Biochemist: Which surface of the target does this minibinder cover? The target is bacterial 2-C-methyl-D-erythritol 2,4-cyclodiphosphate synthase.

Target sequence: MAVRARGHRDRRLRAPRAPPGAARVSARSGIGFDSHRLAEGRRLVLGGVEIEGAERGLEGHSDADVLTHAVIDALLGAAGLGDIGQHFPDTDERYRDADSLELLAHARGLVARDGWAVACLDATVVCEGPRLAPHRESMRATLAGPAGVAPPQVNVKFSTGEGMGFVGRGEGIAAIAIATVER

Starting binder: MSSLEDLEIFRDNAEALFVYFGEDPDAEESRELQRRFEELFERARRDGDGLDLEEVREYIRLVRELARRFAR

Co-folded model of the target and the binder:
């Protein structure tokens, strides 16, 4: 009966790992959420697409693109890099007046520097009106470019608030996103 | 993390966008946009590691021009 009973030396994998030939090492997901108040006299921009004819748009520091912000948040979350406010604070002059697609391209770069490739994006915009479905394919494309993926890797869905809550009362629009990254 | 890999990803994405939108490769506006994308990527390759802030802005403008053509 050995005293050393399994006081084994665990060399198990701790830090080193050789990346295999394929991207079969791991995958992670992150979730993002954002909401913005509707206001008169603002353009409505979602997923980098301006919704022409909208009576109200979203308030915010820049283009107030709630869909793109949720996607950025999800990407940063998937890579464990925090949230959009940590990386793109309103007080940073480099990003003042930048459109949200530029922020998305930057977030993709941060994720890539950590070794992650974006695999797919899935998002839902919760909006009582106007109807957004006609803009789905444009949104997929304008999000895909800066995210470094092809359009089929981006899915955009729409739902109403069913007359309930701040979305249903027409006070604002919300977006939820999930991002999957792999390496 | 390689800036050359980043450039190839953005170039491949640009090509995918033209296919996705069904752009006519013989149409003058499509050829002009392709040239502008290619010029952007060639400058970025010569200048160093990937797209700088102004080059990202130009890339975004080009993506939006493609999306506008699709929206009709």
């Amino acid at each position: 009966m050995a005293v050393r009973a399994r006081g084994h030396r665990d060399r198990r994998l701790r830090a080193p790992r050789a990346p295999p030939g394929a991207a079969r090492v791991s995958a992670r997901s992150g979730i993002g959420f954002d909401s913005h108040r509707l206001a008169e006299g603002r353009r409505l921009v979602l997923g980098g697409v301006e919704i022409e004819g909208a009576e109200r748009g979203l308030e915010g520091h820049s283009d107030a693109d709630v869909l793109t912000h949720a996607v950025i948040d999800a990407l940063l979350g998937a890579a464990g890099l925090g949230d959009i406010g940590q990386h793109f604070p309103d007080t940073d002059e480099r990003y003042r007046d930048a459109d949200s697609l530029e922020l998305l391209a930057h977030a993709r770069g941060l994720v890539a520097r950590d070794g992650w490739a974006v695999a797919c994006l899935d998002a839902t915009v919760v909006c009582e009106g106007p109807r957004l479905a006609p803009h789905r394919e444009s949104m997929r494309a304008t999000l895909a470019g800066p995210a470094g993926v092809a359009p089929p890797q981006v899915n955009v869905k729409f739902s109403t608030g069913e007359g309930m809550g701040f979305v249903g009362r027409g006070e604002g629009i919300a977006a939820i996103a999930i991002a999957t990254v792999e390496r | 993390m390689s800036s050359l890999e980043d450039l190839e990803i953005f170039r491949d994405n640009a090509e995918a966008l033209f296919v996705y939108f069904g752009e006519d490769p013989d149409a003058e506006e499509s050829r002009e946009l392709q040239r502008r994308f290619e010029e952007l990527f060639e400058r970025a390759r010569r200048d160093g590691d990937g797209l700088d802030l102004e080059e990202v802005r130009e890339y975004i403008r080009l993506v939006r021009e493609l999306a506008r053509r699709f929206a009709r």

Structural biologist: A patch of helices and adjoining loops, which the binder meets with its helices 1 and 3. All structures and binding changes here are computed, not measured in the lab. Each trial mutates the running best, initially the starting binder.

Biochemist: Is A67G with F70Y bad news for binding?

Structural biologist: Yes, predicted binding suffers. On helix 3, A67 grazes the target's S138 and T142, whereas glycine makes a backbone hydrogen bond to S138. Tyrosine loses F70's packing on target E137, the pose shifts, and binder N13 leaves target G148. Neither mutation is kept.

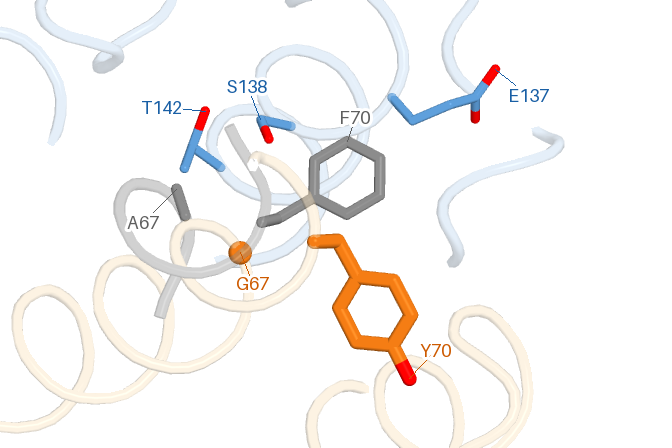
A67G and F70Y near target E137, S138 and T142, with old side chains gray, new ones orange and target residues blue. Throughout, dashed lines are the polar contacts of just the one model drawn; some don't hold up in repeat predictions, and the text doesn't count them.

Biochemist: Judge the A16W variant: does binding drop?

Structural biologist: No, it climbs in the prediction. The helix 1 alanine only brushes target A150, while tryptophan packs against A150 and P152 in a shifted pose. The broad ring probably covers nonpolar surface that a methyl cannot reach. A16W joins the running best.

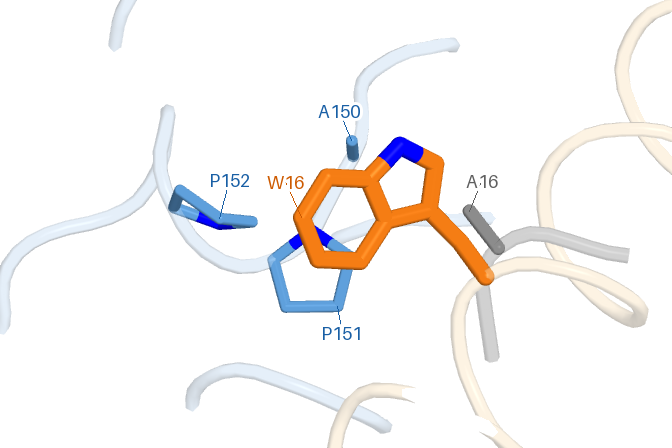
A16W beside target A150, P151 and P152.

Biochemist: Predict the consequence of E5D for target engagement.

Structural biologist: Probably no change. E5 on helix 1 touches target A105 and forms a salt bridge with R108. The shorter aspartate holds neither as the pose shifts, so those contacts seem dispensable. E5 stays.

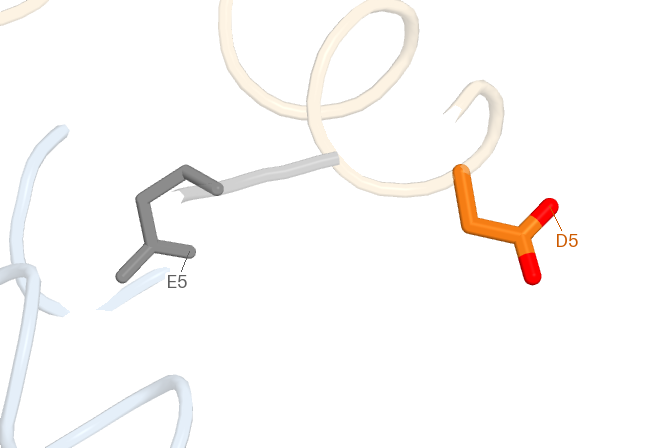
E5D, with the old binder laid onto the new pose and no target residue close enough to draw.

Biochemist: Is F70Y alone bad news?

Structural biologist: Yes, modelled binding suffers. Either ring rests on target E137, but binder Y20 loses its packing there. The added hydroxyl may be awkward to accommodate, and F70 stays.

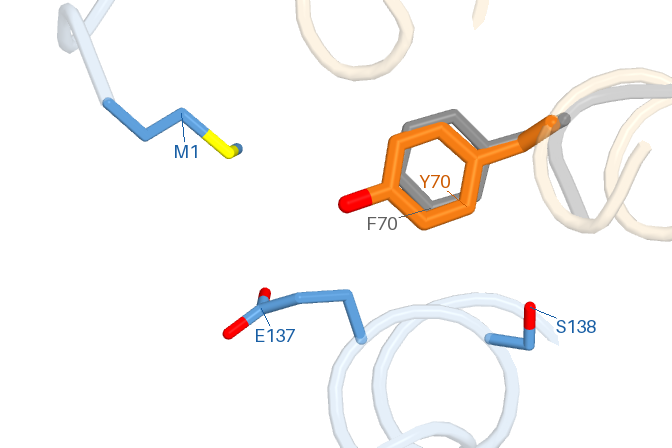
F70Y near target M1, E137 and S138, with the old binder laid onto the new pose.

Biochemist: Judge R64M: does binding drop?

Structural biologist: Yes, predicted binding drops sharply. R64 on helix 3 forms a salt bridge with target D99 and a hydrogen bond to the G48 backbone. Methionine can replace neither, which likely explains the loss, though the variant cannot be placed reliably. R64 stays.

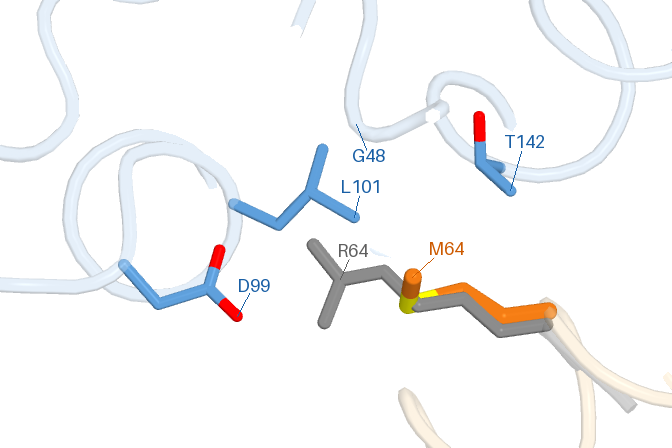
R64M laid onto the earlier pose, near target G48, D99, L101 and T142.

Biochemist: What should L4M with L17F do to engagement?

Structural biologist: Probably nothing much. On helix 1, methionine loses L4's glancing contacts with target A105, H106 and G109. Phenylalanine keeps L17's packing on target A141 and P151 and adds A144 and G145. The pose shifts and binder F10 meets target R108, yet the extra contact brings no evident benefit. Neither is kept.

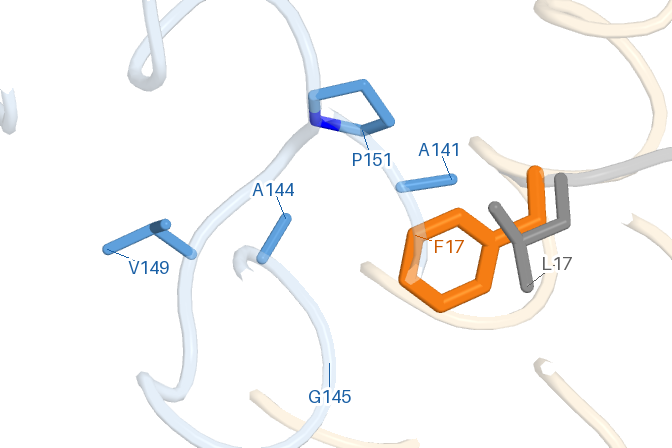
L17F among target A141, A144, G145, V149 and P151.

Biochemist: Is A67V bad news for binding?

Structural biologist: No, good news: predicted binding rises. In the running best, A67 touches target S138 and makes a backbone hydrogen bond to it. Valine packs against both S138 and T142 in a shifted pose, its branched side chain presumably filling the space better. A67V is carried forward.

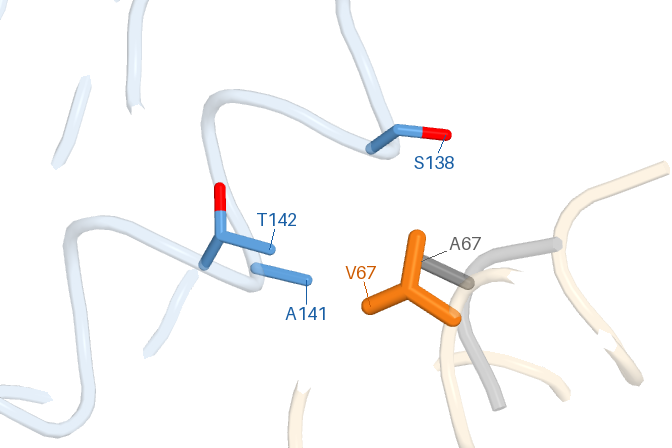
A67V beside target S138, A141 and T142.

Biochemist: Judge L17M with Y20L: does binding drop?

Structural biologist: Yes, it drops in the prediction. Methionine still rests on target A141, but leucine loses Y20's hydrogen bonds to target E137 and R140 and its packing on P151 and P152. Binder W16, Y59 and V67 also lose contacts. The two helix 1 mutations cannot be separated, and neither is kept.

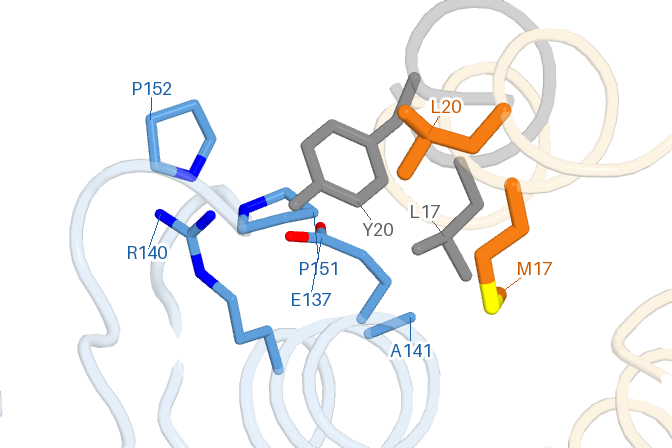
L17M and Y20L near target E137, R140, A141, P151 and P152.

Biochemist: Predict the consequence of D6Q with F21S.

Structural biologist: Probably much weaker engagement. On helix 1, D6's salt bridge to target R108 becomes a faint touch from neutral glutamine, and serine loses F21's packing on target A141. The pose shifts, and binder F10 leaves target G145. Either mutation could be responsible, and both are discarded.

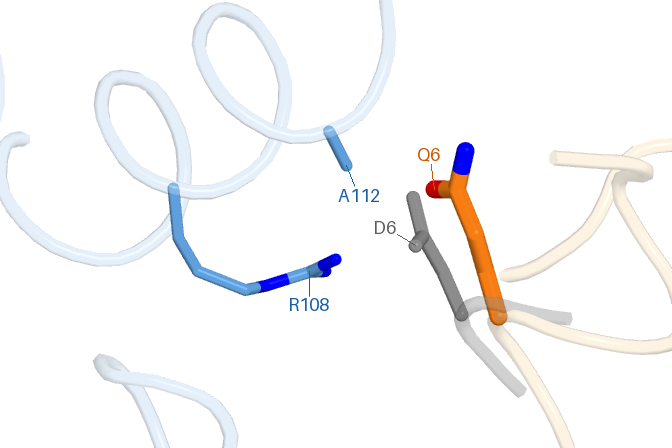
D6Q near target R108 and A112, with the old binder laid onto the new pose.

Biochemist: Is I60A with R72T bad news?

Structural biologist: Yes, predicted binding suffers badly, and no trustworthy pose emerges. I60 on helix 3 lies against target L101 and E102, while the binder's terminal R72 has no lasting contact. Losing isoleucine's nonpolar bulk is the likelier cause, though it is not isolated. The running best stands.

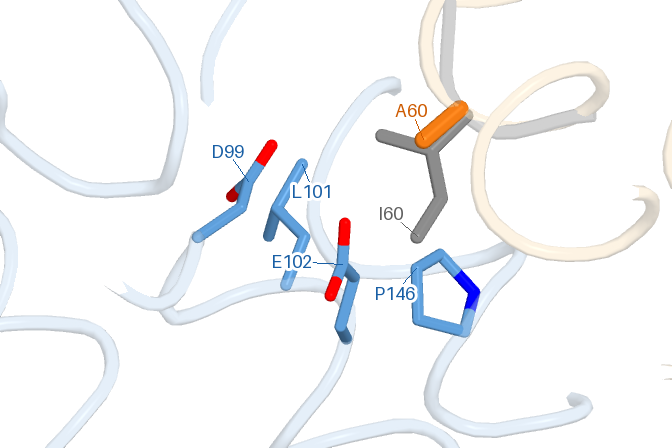
I60A laid onto the earlier pose, near target D99, L101, E102 and P146.

Biochemist: Judge F10Y with Y20E: does binding drop?

Structural biologist: No, computed binding climbs. On helix 1, tyrosine keeps F10's contact with target G145 and adds P146. Glutamate gives up Y20's hydrogen bonds and packing, while binder W16 leaves target A150 and binder V67 leaves target T142. These contacts do not readily explain the gain. Both mutations join the running best.

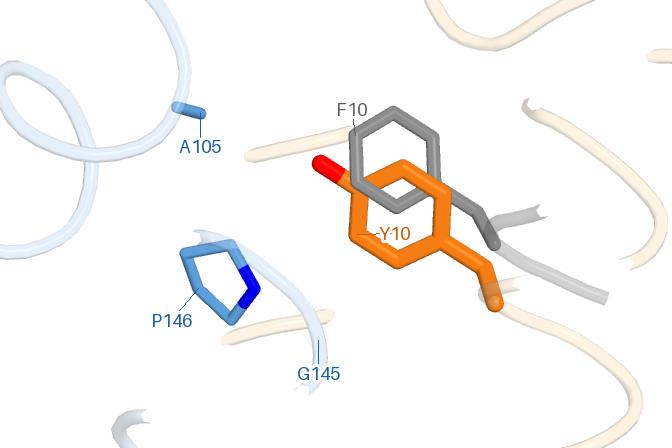
F10Y beside target A105, G145 and P146.

Biochemist: What do you expect from L4Y with N13S?

Structural biologist: Probably weaker engagement. Binder position 4 has no stable contact either way. N13 on helix 1 hydrogen-bonds to the target's V149 backbone, whereas the shorter serine only skims that region. The missing bond is a plausible cause. Neither is kept.

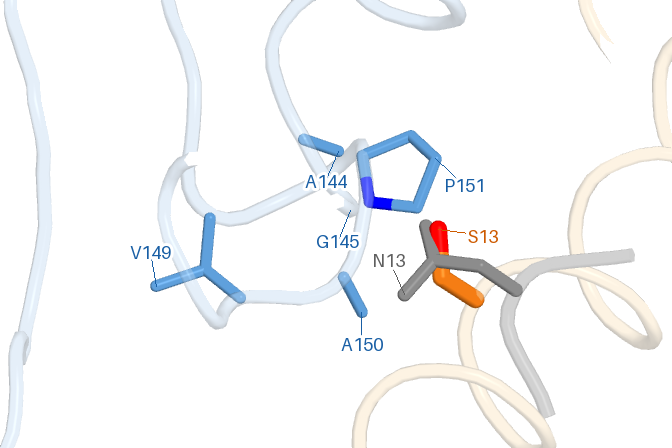
N13S near target A144, G145, V149, A150 and P151.

Biochemist: Is D6Q with N13S bad news?

Structural biologist: Yes, modelled binding suffers greatly. Serine again loses the bond to target V149, the pose shifts, and glutamine lies against target R108 without a salt bridge. The larger loss than in the previous trial suggests that D6's charge matters. Both are discarded.

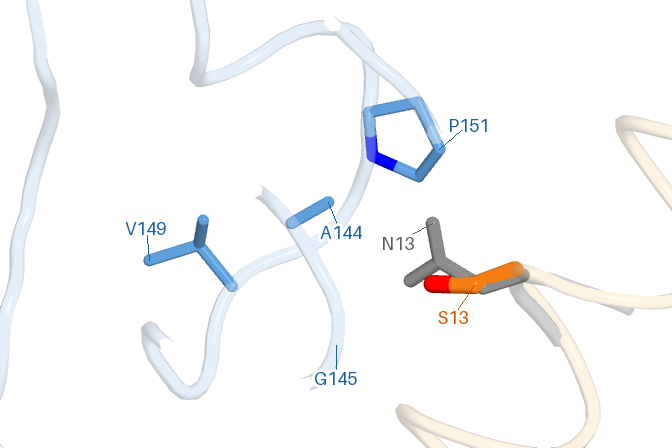
N13S near target A144, G145, V149 and P151, with the old binder laid onto the new pose.

Biochemist: Judge E20F with A71E: does binding drop?

Structural biologist: No, it is predicted to climb. E20 has no steady partner, whereas phenylalanine packs against target E137, which binder F21 releases. On helix 3, A71 only grazes target S138, but glutamate hydrogen-bonds to S138 and H135 and rests against H135. The ring, the carboxylate's reach or both may help. Both are carried forward.

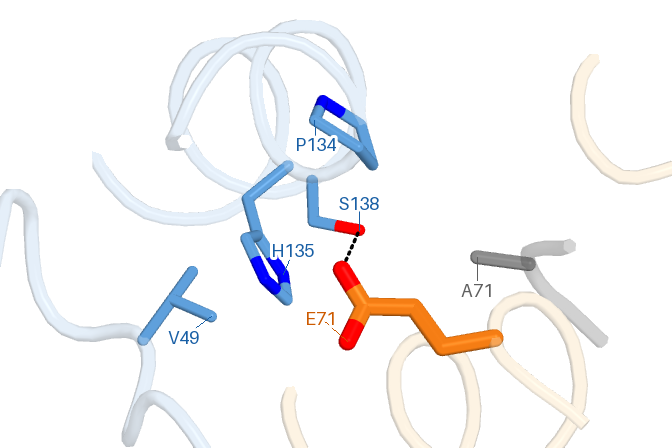
A71E near target V49, P134, H135 and S138.

Biochemist: Predict the consequence of N13S with L17I.

Structural biologist: Probably weaker engagement. Serine hydrogen-bonds to the backbone of target G145 instead of V149, and isoleucine retains the contact with target A141. Binder Y10 gains target P146, while binder F21 trades target A141 for E137. The replacement bond may be a poor substitute, or isoleucine's branching may suit the helix less. Neither is kept.

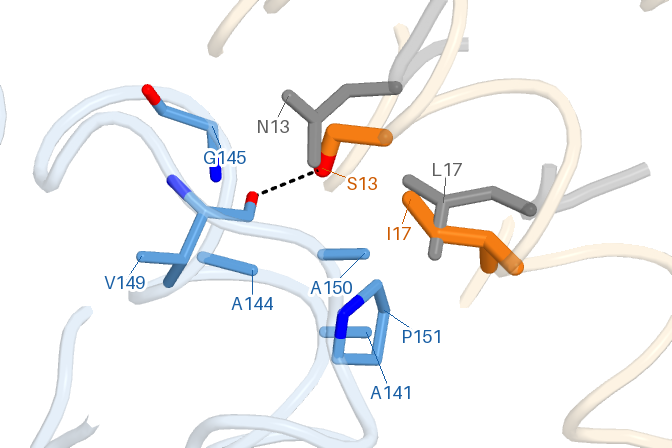
N13S and L17I near target A141, G145, V149 and P151.

Biochemist: Is N13Q with W16F bad news?

Structural biologist: Yes, predicted binding suffers severely. Glutamine keeps the bond to the target's V149 backbone, adds one to G145, and packs against V149 and A150. Phenylalanine touches target P151 and P152, as tryptophan does. The contacts leave the loss unexplained, and the running best stands.

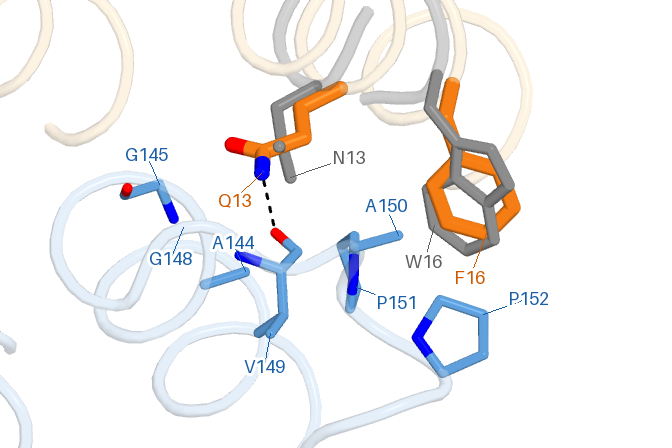
N13Q and W16F near target G145, V149, A150, P151 and P152.

Biochemist: Judge V67S: does binding drop?

Structural biologist: Yes, computed binding drops steeply. Serine touches target S138 just as valine does, and binder N13, W16 and F20 even gain contacts, so the contacts alone do not explain it. Valine also outperforms alanine, which suggests this position favors nonpolar bulk. V67 stays.

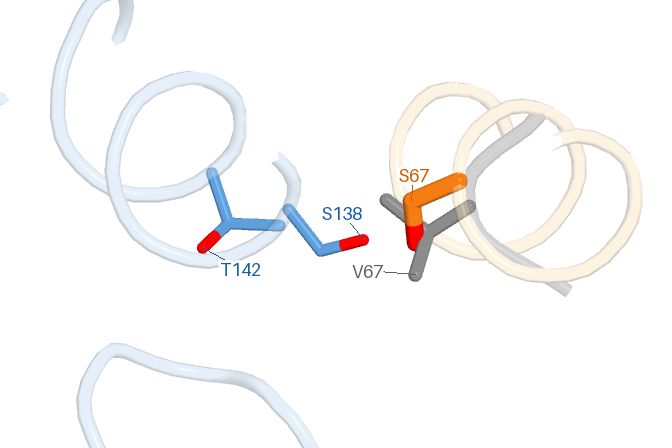
V67S beside target S138 and T142.

Biochemist: Which design is best overall?

Structural biologist: The one carrying F10Y, A16W, Y20F, A67V and A71E. Its predicted binding is far better than the starting binder's, and its interface is modelled with confidence.

Final binder: MSSLEDLEIYRDNAEWLFVFFGEDPDAEESRELQRRFEELFERARRDGDGLDLEEVREYIRLVRELVRRFER

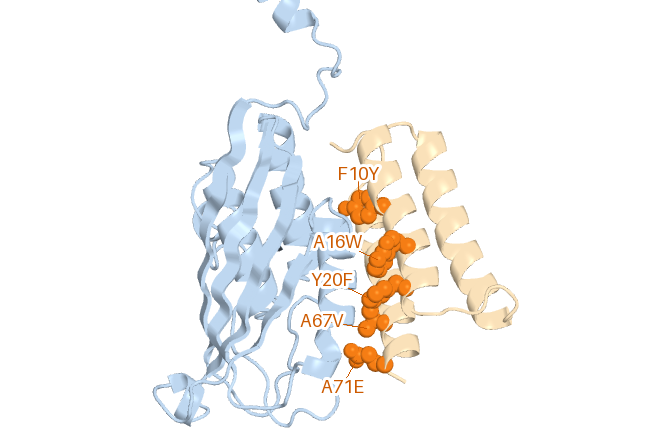
The final complex, with the target pale blue, the binder pale orange and side chains that differ from the start as orange spheres.

Biochemist: So what does this target want from a binder?

Structural biologist: The predictions favor nonpolar packing combined with specific polar anchors. Single mutations give the clearest evidence: the binder benefits from a large ring at 16 by target P151 and P152, valine at 67 against target S138, phenylalanine at 70 against target E137, and arginine at 64 for target D99 and G48.

Paired mutations more tentatively support aspartate at 6 for target R108, asparagine at 13 for the target's V149 backbone, isoleucine at 60 on target L101 and E102, and phenylalanine at 21 on target A141. Binder Y10, F20 and E71 each arrive in a favorable pair, so none earns sole credit.

The predictions argue against removing the charge at binder position 64 and probably 6, shrinking the nonpolar side chains at 67 and probably 60, or adding a hydroxyl at 70. Extra contacts alone do not reliably improve predicted binding.